Designing a minibinder against the transcriptional regulator SlyA

A phenylalanine on one helix of SlyA, a transcriptional regulator from Bacillota, is the landmark of this site. With a neighbouring glycine and alanine, it makes a small nonpolar patch bordered by charged side chains. All structures and binding effects described here are computed predictions, and nothing has been measured.

Target sequence: MESIGRYSAAIYRLTQSIFNNKLKELAISSGQYDFFLIIAKNEGINQKELSDILYVEKSTVAKAVKHLETKGYIQRKQVEKDKRYYSLHLTEKGRGAFAEVESVFSEILGIFSKNIPESVIDETIEVLKKVIDNLYEEKSKYARE

Starting binder, 90 residues: MSEEKKKYLKKLEEMEEKIEFLEKRFKERRGYLSEKTQKKVALYIKTLRNLAKWARLLIRRGDYEELENEIEFFKRMAEFTLKNIEKNDR

Predicted starting complex, target first:
């Protein structure tokens, strides 16, 4: 039976396989490329904001941040007036790694859209956003339990 | 065309001029750079072109808050790229 869920899972697995094959030397875990890219594009972001953007649990974010920090790609900066929060920033090593990850990501975007009109891609993105909103609304029903 | 859009189109021109400057400087400096560094700089310049393409799309969409973040990131990547061009590691 065809479903958005089945095909989105297949897209995710294939995309992760491409990242892993092309970026093996960076030693970024397959599920952590999104974390790295979001931090790069939003330097100063904290872990809560990252969790919200990526729709993942704070514990998953914490593991990804620690791994990227251990590899030397990101660094924490303590917010001067609130020691409970750290802002996340790229290191110089991280900027070099970003160029490599971005190159593969750009290739993947081209693969996604090959022989597909831009308007159809844009509409597909809007549909996927709505599906995510519906799932998030359903998930919110369980927040008190 | 809005005043805000005109402002950002000018910033995009400055970004594109920066890329051209880095390309020219890279050509001038190639003999001082190892092959490894040359490959990295070529990749960094390609990255800057992709960032400029994304900035142009954000201008078209009117997503100016995201655009400001993109411009700031471009500046940091451009500075990083220049640092690598100025190495003496051949």

The patch consists of target Gly96, Phe98 and Ala99. The binder covers it with Leu43, Tyr44 and Thr47 from helix 2 and Phe73, Met77 and Phe80 from helix 3. Around the edge, binder Glu70, Arg76 and Lys83 form salt bridges with target Lys41, Glu43 and Glu92, respectively. Each mutant is made from the current lead and compared with it, beginning with this starting design.

1. Y44L+R61Y+E70D+F80N gives a large predicted loss. In the lead, binder Tyr44 and Phe80 both lie against target Gly96, binder Glu70 pairs with target Lys41, and binder Arg61 has no stable partner. The mutant cannot be placed reliably. Losing the rings over the glycine and shortening the acid are plausible causes, though their effects cannot be separated.

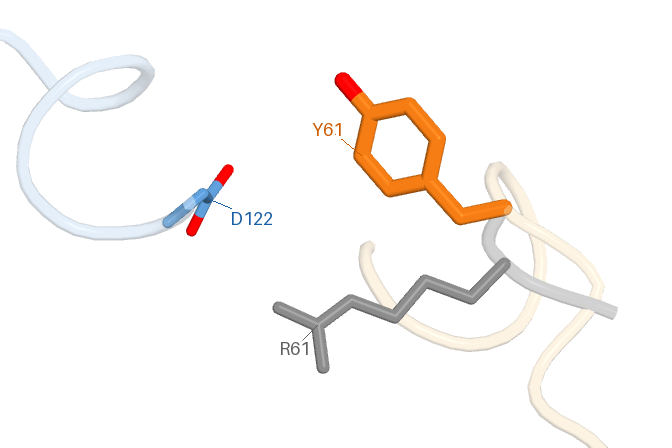
R61Y overlaid on the lead's pose near target Asp122, with the old side chain gray, the new one orange and the target blue. Here and below, any dashes link polar atoms that lie close in one sampled model; some don't hold up in repeat predictions, and the text doesn't count them.

2. T47V+R76K lowers predicted affinity. Binder Thr47 sits against target Phe98 and Ala99, and valine replaces its hydroxyl with a methyl. Binder Arg76 pairs with target Glu43, and lysine keeps that positive charge. Both changes look mild, but the resulting pose is too uncertain to explain the loss.

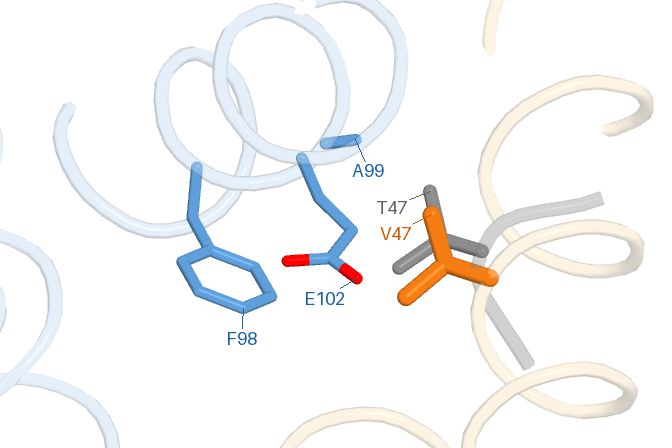
T47V beside target Phe98, Ala99 and Glu102.

3. Y44T+N50S+F73Y+R76E is predicted to be very harmful. No dependable pose emerges, so the old contacts are the only guide. The binder loses its Tyr44 ring, shortens Asn50, which only grazes target Glu102 and Ser106, and adds a hydroxyl where Phe73 meets target Ala40, Lys41 and Phe98. Reversing the charge opposite target Glu43 may also contribute.

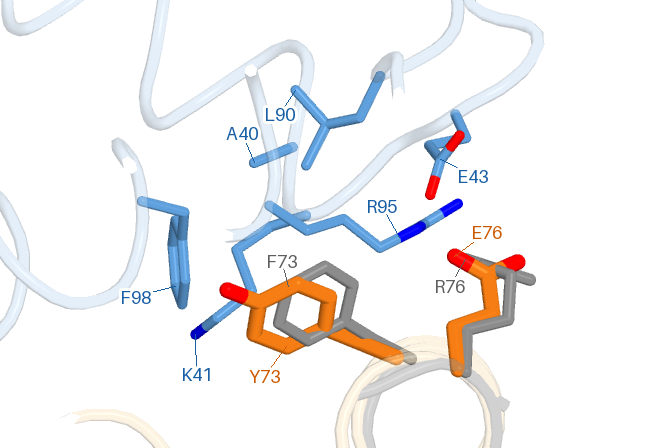
F73Y+R76E overlaid on the lead's pose, with target Ala40, Lys41, Glu43, Arg95 and Phe98.

4. T47V+F73V leaves predicted binding essentially unchanged, and the lead stays. Binder Val47 keeps the contact with target Ala99 and exchanges Phe98 for Glu102. Binder Val73 gives up target Ala40 but still reaches Lys41 and Phe98, which suggests that a small hydrophobic residue can do much of the ring's job.

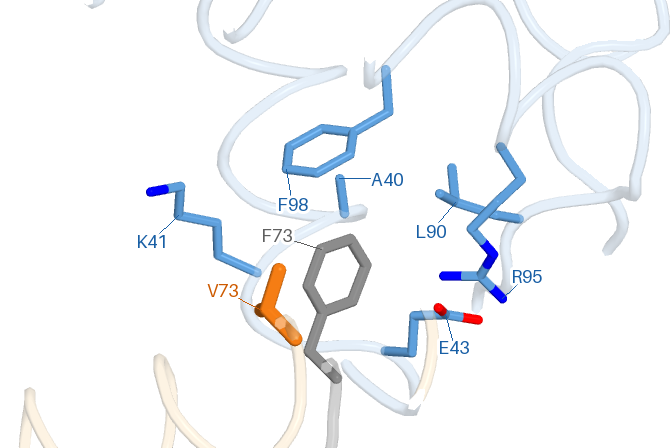
F73V among target Ala40, Lys41, Glu43, Leu90, Arg95 and Phe98.

5. With T47V+D63E+R76K, computed binding goes down. Binder Val47 again meets target Ala99 and Glu102, while binder loop position 63 has no lasting contact as either acid. Binder Lys76 retains the salt bridge to target Glu43 and stays near the like-charged Arg95. It lacks arginine's additional packing against Glu43, which may account for part of the loss.

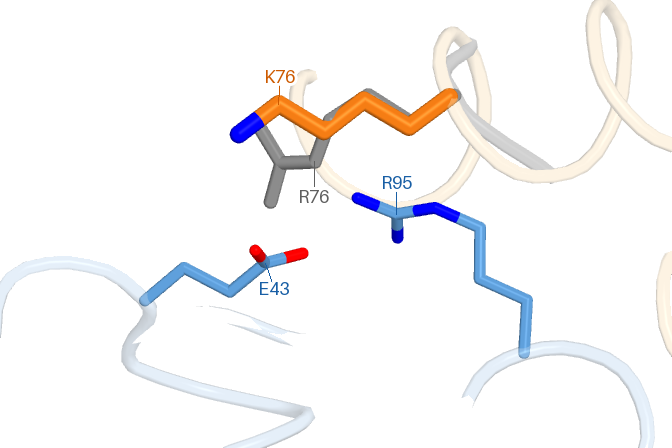
R76K next to target Glu43 and Arg95.

6. L43R+T47I+L51I+F80L sharply reduces predicted binding. It puts a charge where binder Leu43 covers target Ala99 and Glu100, enlarges position 47, and reshapes Leu51, which only brushes target Lys41. It also removes the ring lying across target Glu92, Arg95 and Gly96. A poorer fit over the patch is likely, but there is no trustworthy pose to confirm it.

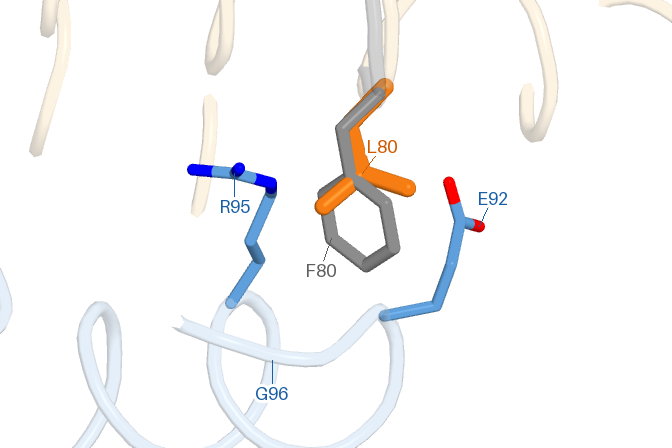
F80L superimposed on the lead's pose, with target Glu92, Arg95 and Gly96.

7. T47V+L67V brings a large predicted loss. Position 47 faces the patch in the lead, but binder Leu67 on helix 3 has no regular contact with SlyA, and the mutant's placement is uncertain. Shrinking the leucine might alter the binder's own packing in this background, but the contacts offer no explanation.

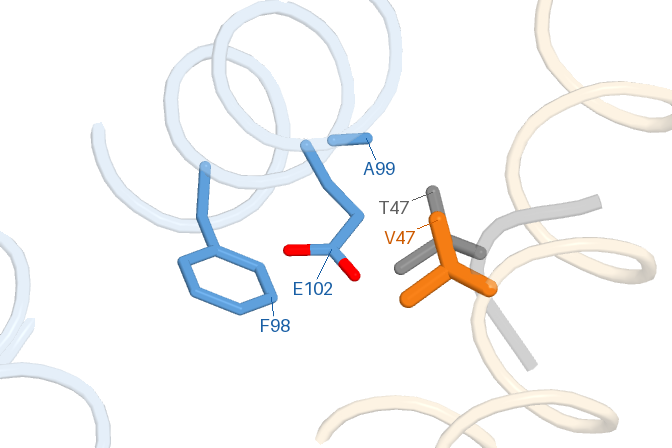
T47V with target Phe98, Ala99 and Glu102.

8. Predicted affinity is also much lower for T47V+L57T. Alongside the same change over the patch, a smaller, more polar residue replaces binder Leu57 on helix 2, which has no consistent target partner. The complex is poorly defined, and the cause remains unclear.

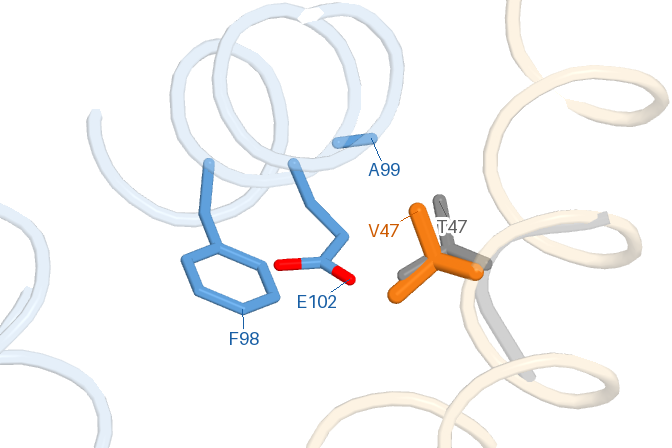
T47V overlaid on the lead's pose, facing target Phe98, Ala99 and Glu102.

9. T47V+F73V+R76K improves predicted binding and becomes the current lead. Binder Val47 rests on target Ala99 and Glu102, binder Val73 rests on target Lys41 and Phe98, and binder Lys76 pairs with target Glu43. Compare mutants 2 and 4: with Val47 present, neither R76K nor F73V beats the starting design without the other. Positions 73 and 76 are about a helical turn apart, so the smaller side chains may settle better together, although no contact appears that earlier mutants have not shown.

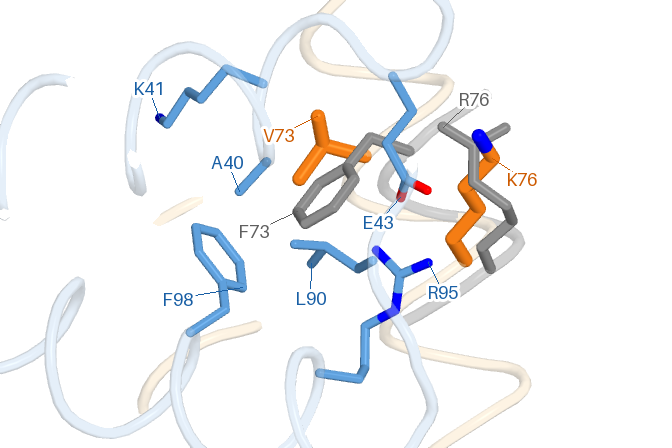
F73V+R76K with target Ala40, Lys41, Glu43, Arg95 and Phe98.

10. W54Q+L57T+D63E+L67V gives a predicted gain, and all four substitutions carry forward. Binder Trp54 has no stable target contact, whereas Gln54 hydrogen-bonds to target Lys41, Glu102 and Ser106 and leans on Leu109. An amide both donates and accepts hydrogen bonds, which suits this mixed polar group. Binder Glu63 now pairs with target Lys129, despite lying near Glu126, while binder Thr57 and Val67 hold no contact.

Elsewhere, binder Asn50 settles against target Ser106, and binder Arg60 reaches target Glu118 and Asp122. Some packing on target Gly96 and Lys41 is lost. The wider polar interface probably explains the gain, but no substitution is isolated. L57T, D63E and L67V all appear in earlier predicted losses, so a failed combination does not rule out its members.

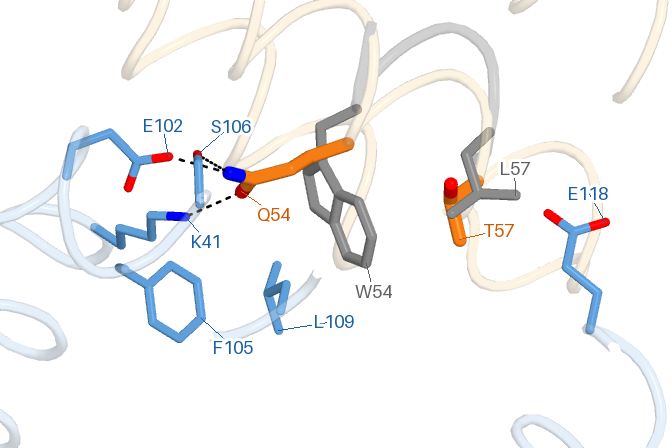
W54Q+L57T with target Lys41, Glu102, Phe105, Ser106, Leu109 and Glu118.

11. K76D+F80L sends computed binding far down. Binder Asp76 gains a salt bridge to target Arg95, but now faces Glu43 with a like charge. Binder Leu80 hardly reaches target Arg95 and leaves Gly96, and binder Met77 also loses Arg95. Farther off, the hydrogen bond from binder Gln54 to target Ser106 disappears. The new charge pair apparently cannot make up for all this.

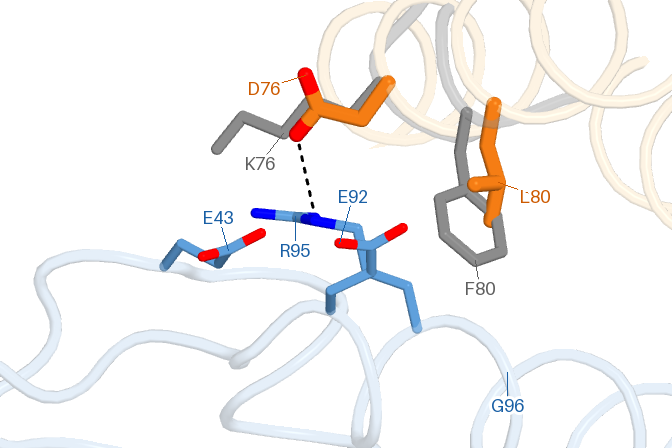
K76D+F80L beside target Glu43, Glu92, Arg95 and Gly96.

12. A42E+N84H is predicted to be helpful and becomes the current lead. Neither binder position, 42 on helix 2 or 84 on helix 3, engages the target consistently before or after. The contacts do not explain the gain, though an effect on the binder's helices or overall charge is possible.

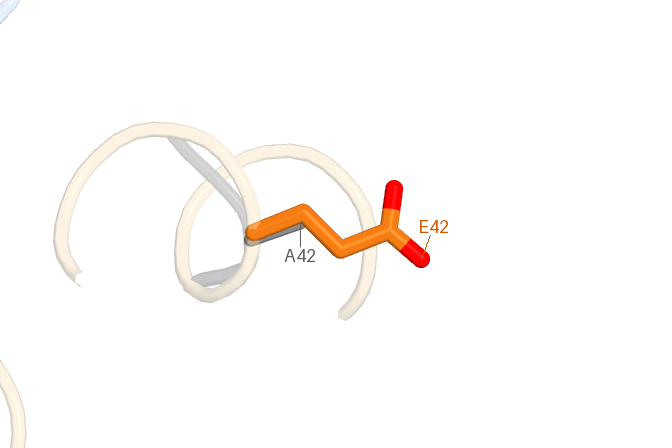
A42E, with no target residue near enough to draw.

13. Y44N+K83M makes predicted affinity much lower. In the lead, binder Tyr44 covers target Ala99 and binder Lys83 pairs with target Glu92. Asparagine offers little nonpolar surface and methionine has no charge, so either could be responsible. The mutant has no reliable pose to inspect.

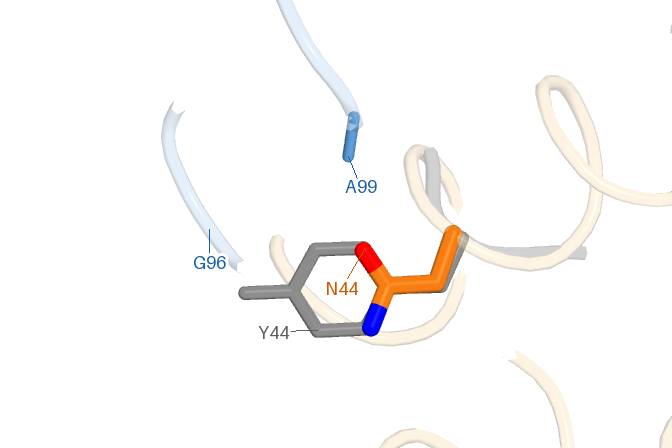
Y44N superimposed on the lead's pose, with target Gly96 and Ala99.

14. L43Y+R61Y+E63A+K76E is predicted to be strongly harmful. It removes the charges behind the salt bridges from binder Arg61, Glu63 and Lys76 to target Asp122, Lys129 and Glu43, respectively. It also puts a bulky ring where binder Leu43 meets target Ala99 and Glu100. Lost charge pairing is a reasonable inference, although the binding mode is unresolved.

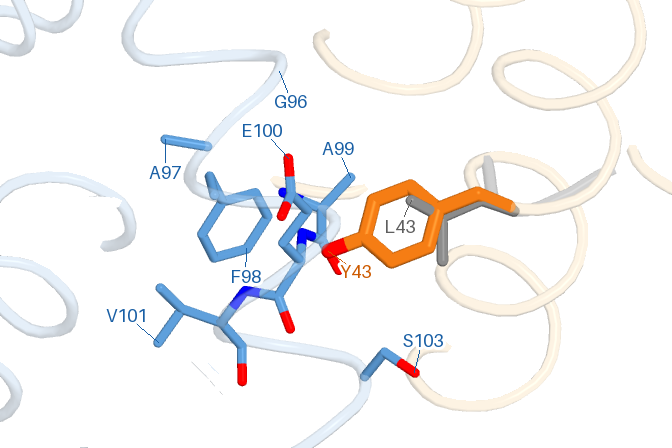
L43Y overlaid on the lead's pose, with target residues including Ala99, Glu100 and Ser103.

15. L43I+R60D produces a large predicted loss. Binder Ile43 keeps target Ala99 but loses Glu100. In the lead, binder Arg60 forms salt bridges with target Glu118 and Asp122, whereas Asp60 engages neither, as expected for a short acid facing other acids. Binder Asn50 and Gln54 also let go of target Ser106, and binder Met77 picks up Ala99, suggesting a shift beyond the substituted sites.

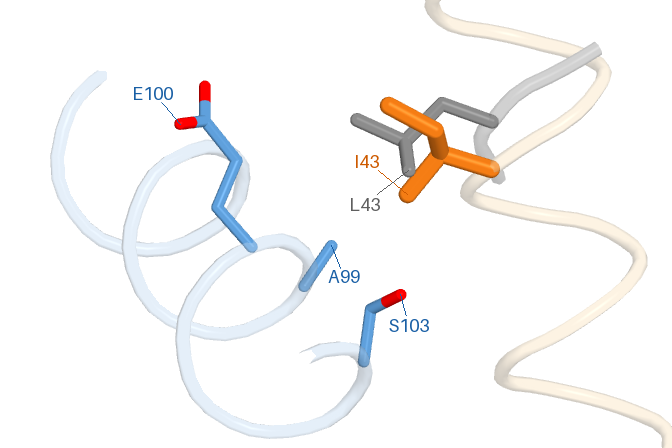
L43I beside target Ala99, Glu100 and Ser103.

16. K10R+E70A+K76I+M77F greatly reduces predicted binding. Binder Lys10 on helix 1 has no steady partner, but binder Glu70 and Lys76 pair with target Lys41 and Glu43, which their nonpolar replacements cannot do. A rigid ring may also fit poorly where the binder's flexible Met77 lies against target Arg95 and Phe98. With the pose uncertain, these remain possibilities.

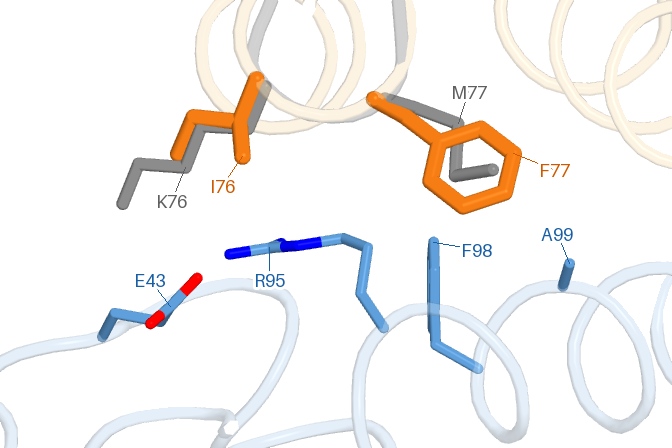
K76I+M77F laid onto the lead's pose, with target Glu43, Arg95, Phe98 and Ala99.

17. Computed binding goes down steeply with V47D+N69Y. In the lead, binder Val47 touches target Ala99 and Glu102, while binder Asn69 only skims target Lys41 and Asn42. Burying an aspartate beside a glutamate is the likelier problem, but the mutant cannot be placed with confidence and the tyrosine may contribute.

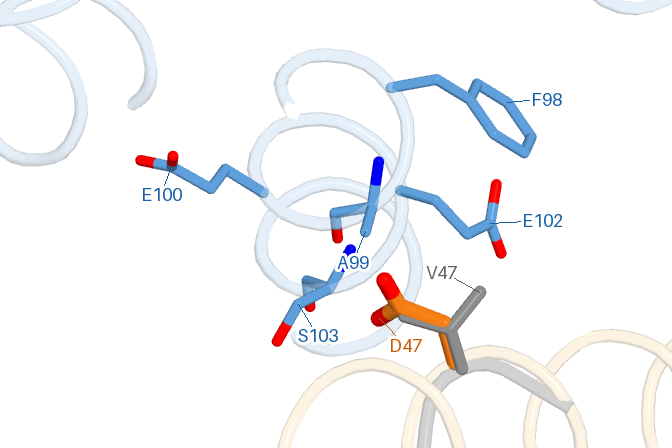
V47D overlaid on the lead's pose, with target Phe98, Ala99, Glu100, Glu102 and Ser103.

The best design overall is mutant 12, which carries A42E+T47V+W54Q+L57T+D63E+L67V+F73V+R76K+N84H relative to the start. Its predicted binding is greatly improved, and its interface is modelled with confidence.

Final sequence: MSEEKKKYLKKLEEMEEKIEFLEKRFKERRGYLSEKTQKKVELYIKVLRNLAKQARTLIRRGEYEEVENEIEVFKKMAEFTLKHIEKNDR

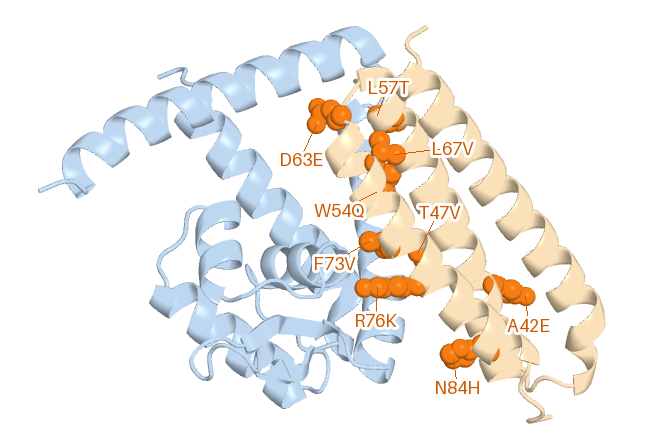
The final complex, with SlyA pale blue, the binder pale orange and side chains that differ from the start as orange spheres.

Over and beside SlyA's nonpolar patch, the predictions favor hydrophobic binder residues: leucine at 43, methionine at 77, aromatic rings at 44 and 80, and compact valines at 47 and 73 when lysine accompanies them at 76. Next to the patch, they favor amides, with binder Asn50 hydrogen-bonding to target Ser106 and binder Gln54 to target Lys41, Glu102 and Ser106.

Around the rim, they favor complementary charges. Binder Glu63 and Glu70 face target Lys129 and Lys41, binder Lys76 and Lys83 face target Glu43 and Glu92, and binder Arg60 and Arg61 face the acidic stretch at target Glu118 and Asp122. They argue against acids at binder positions 47, 60 and 76, against replacing the rings at 44 and 80 with smaller residues, and against removing the rim's salt bridges. All of these preferences come from combined substitutions, so each may depend on the rest of the sequence.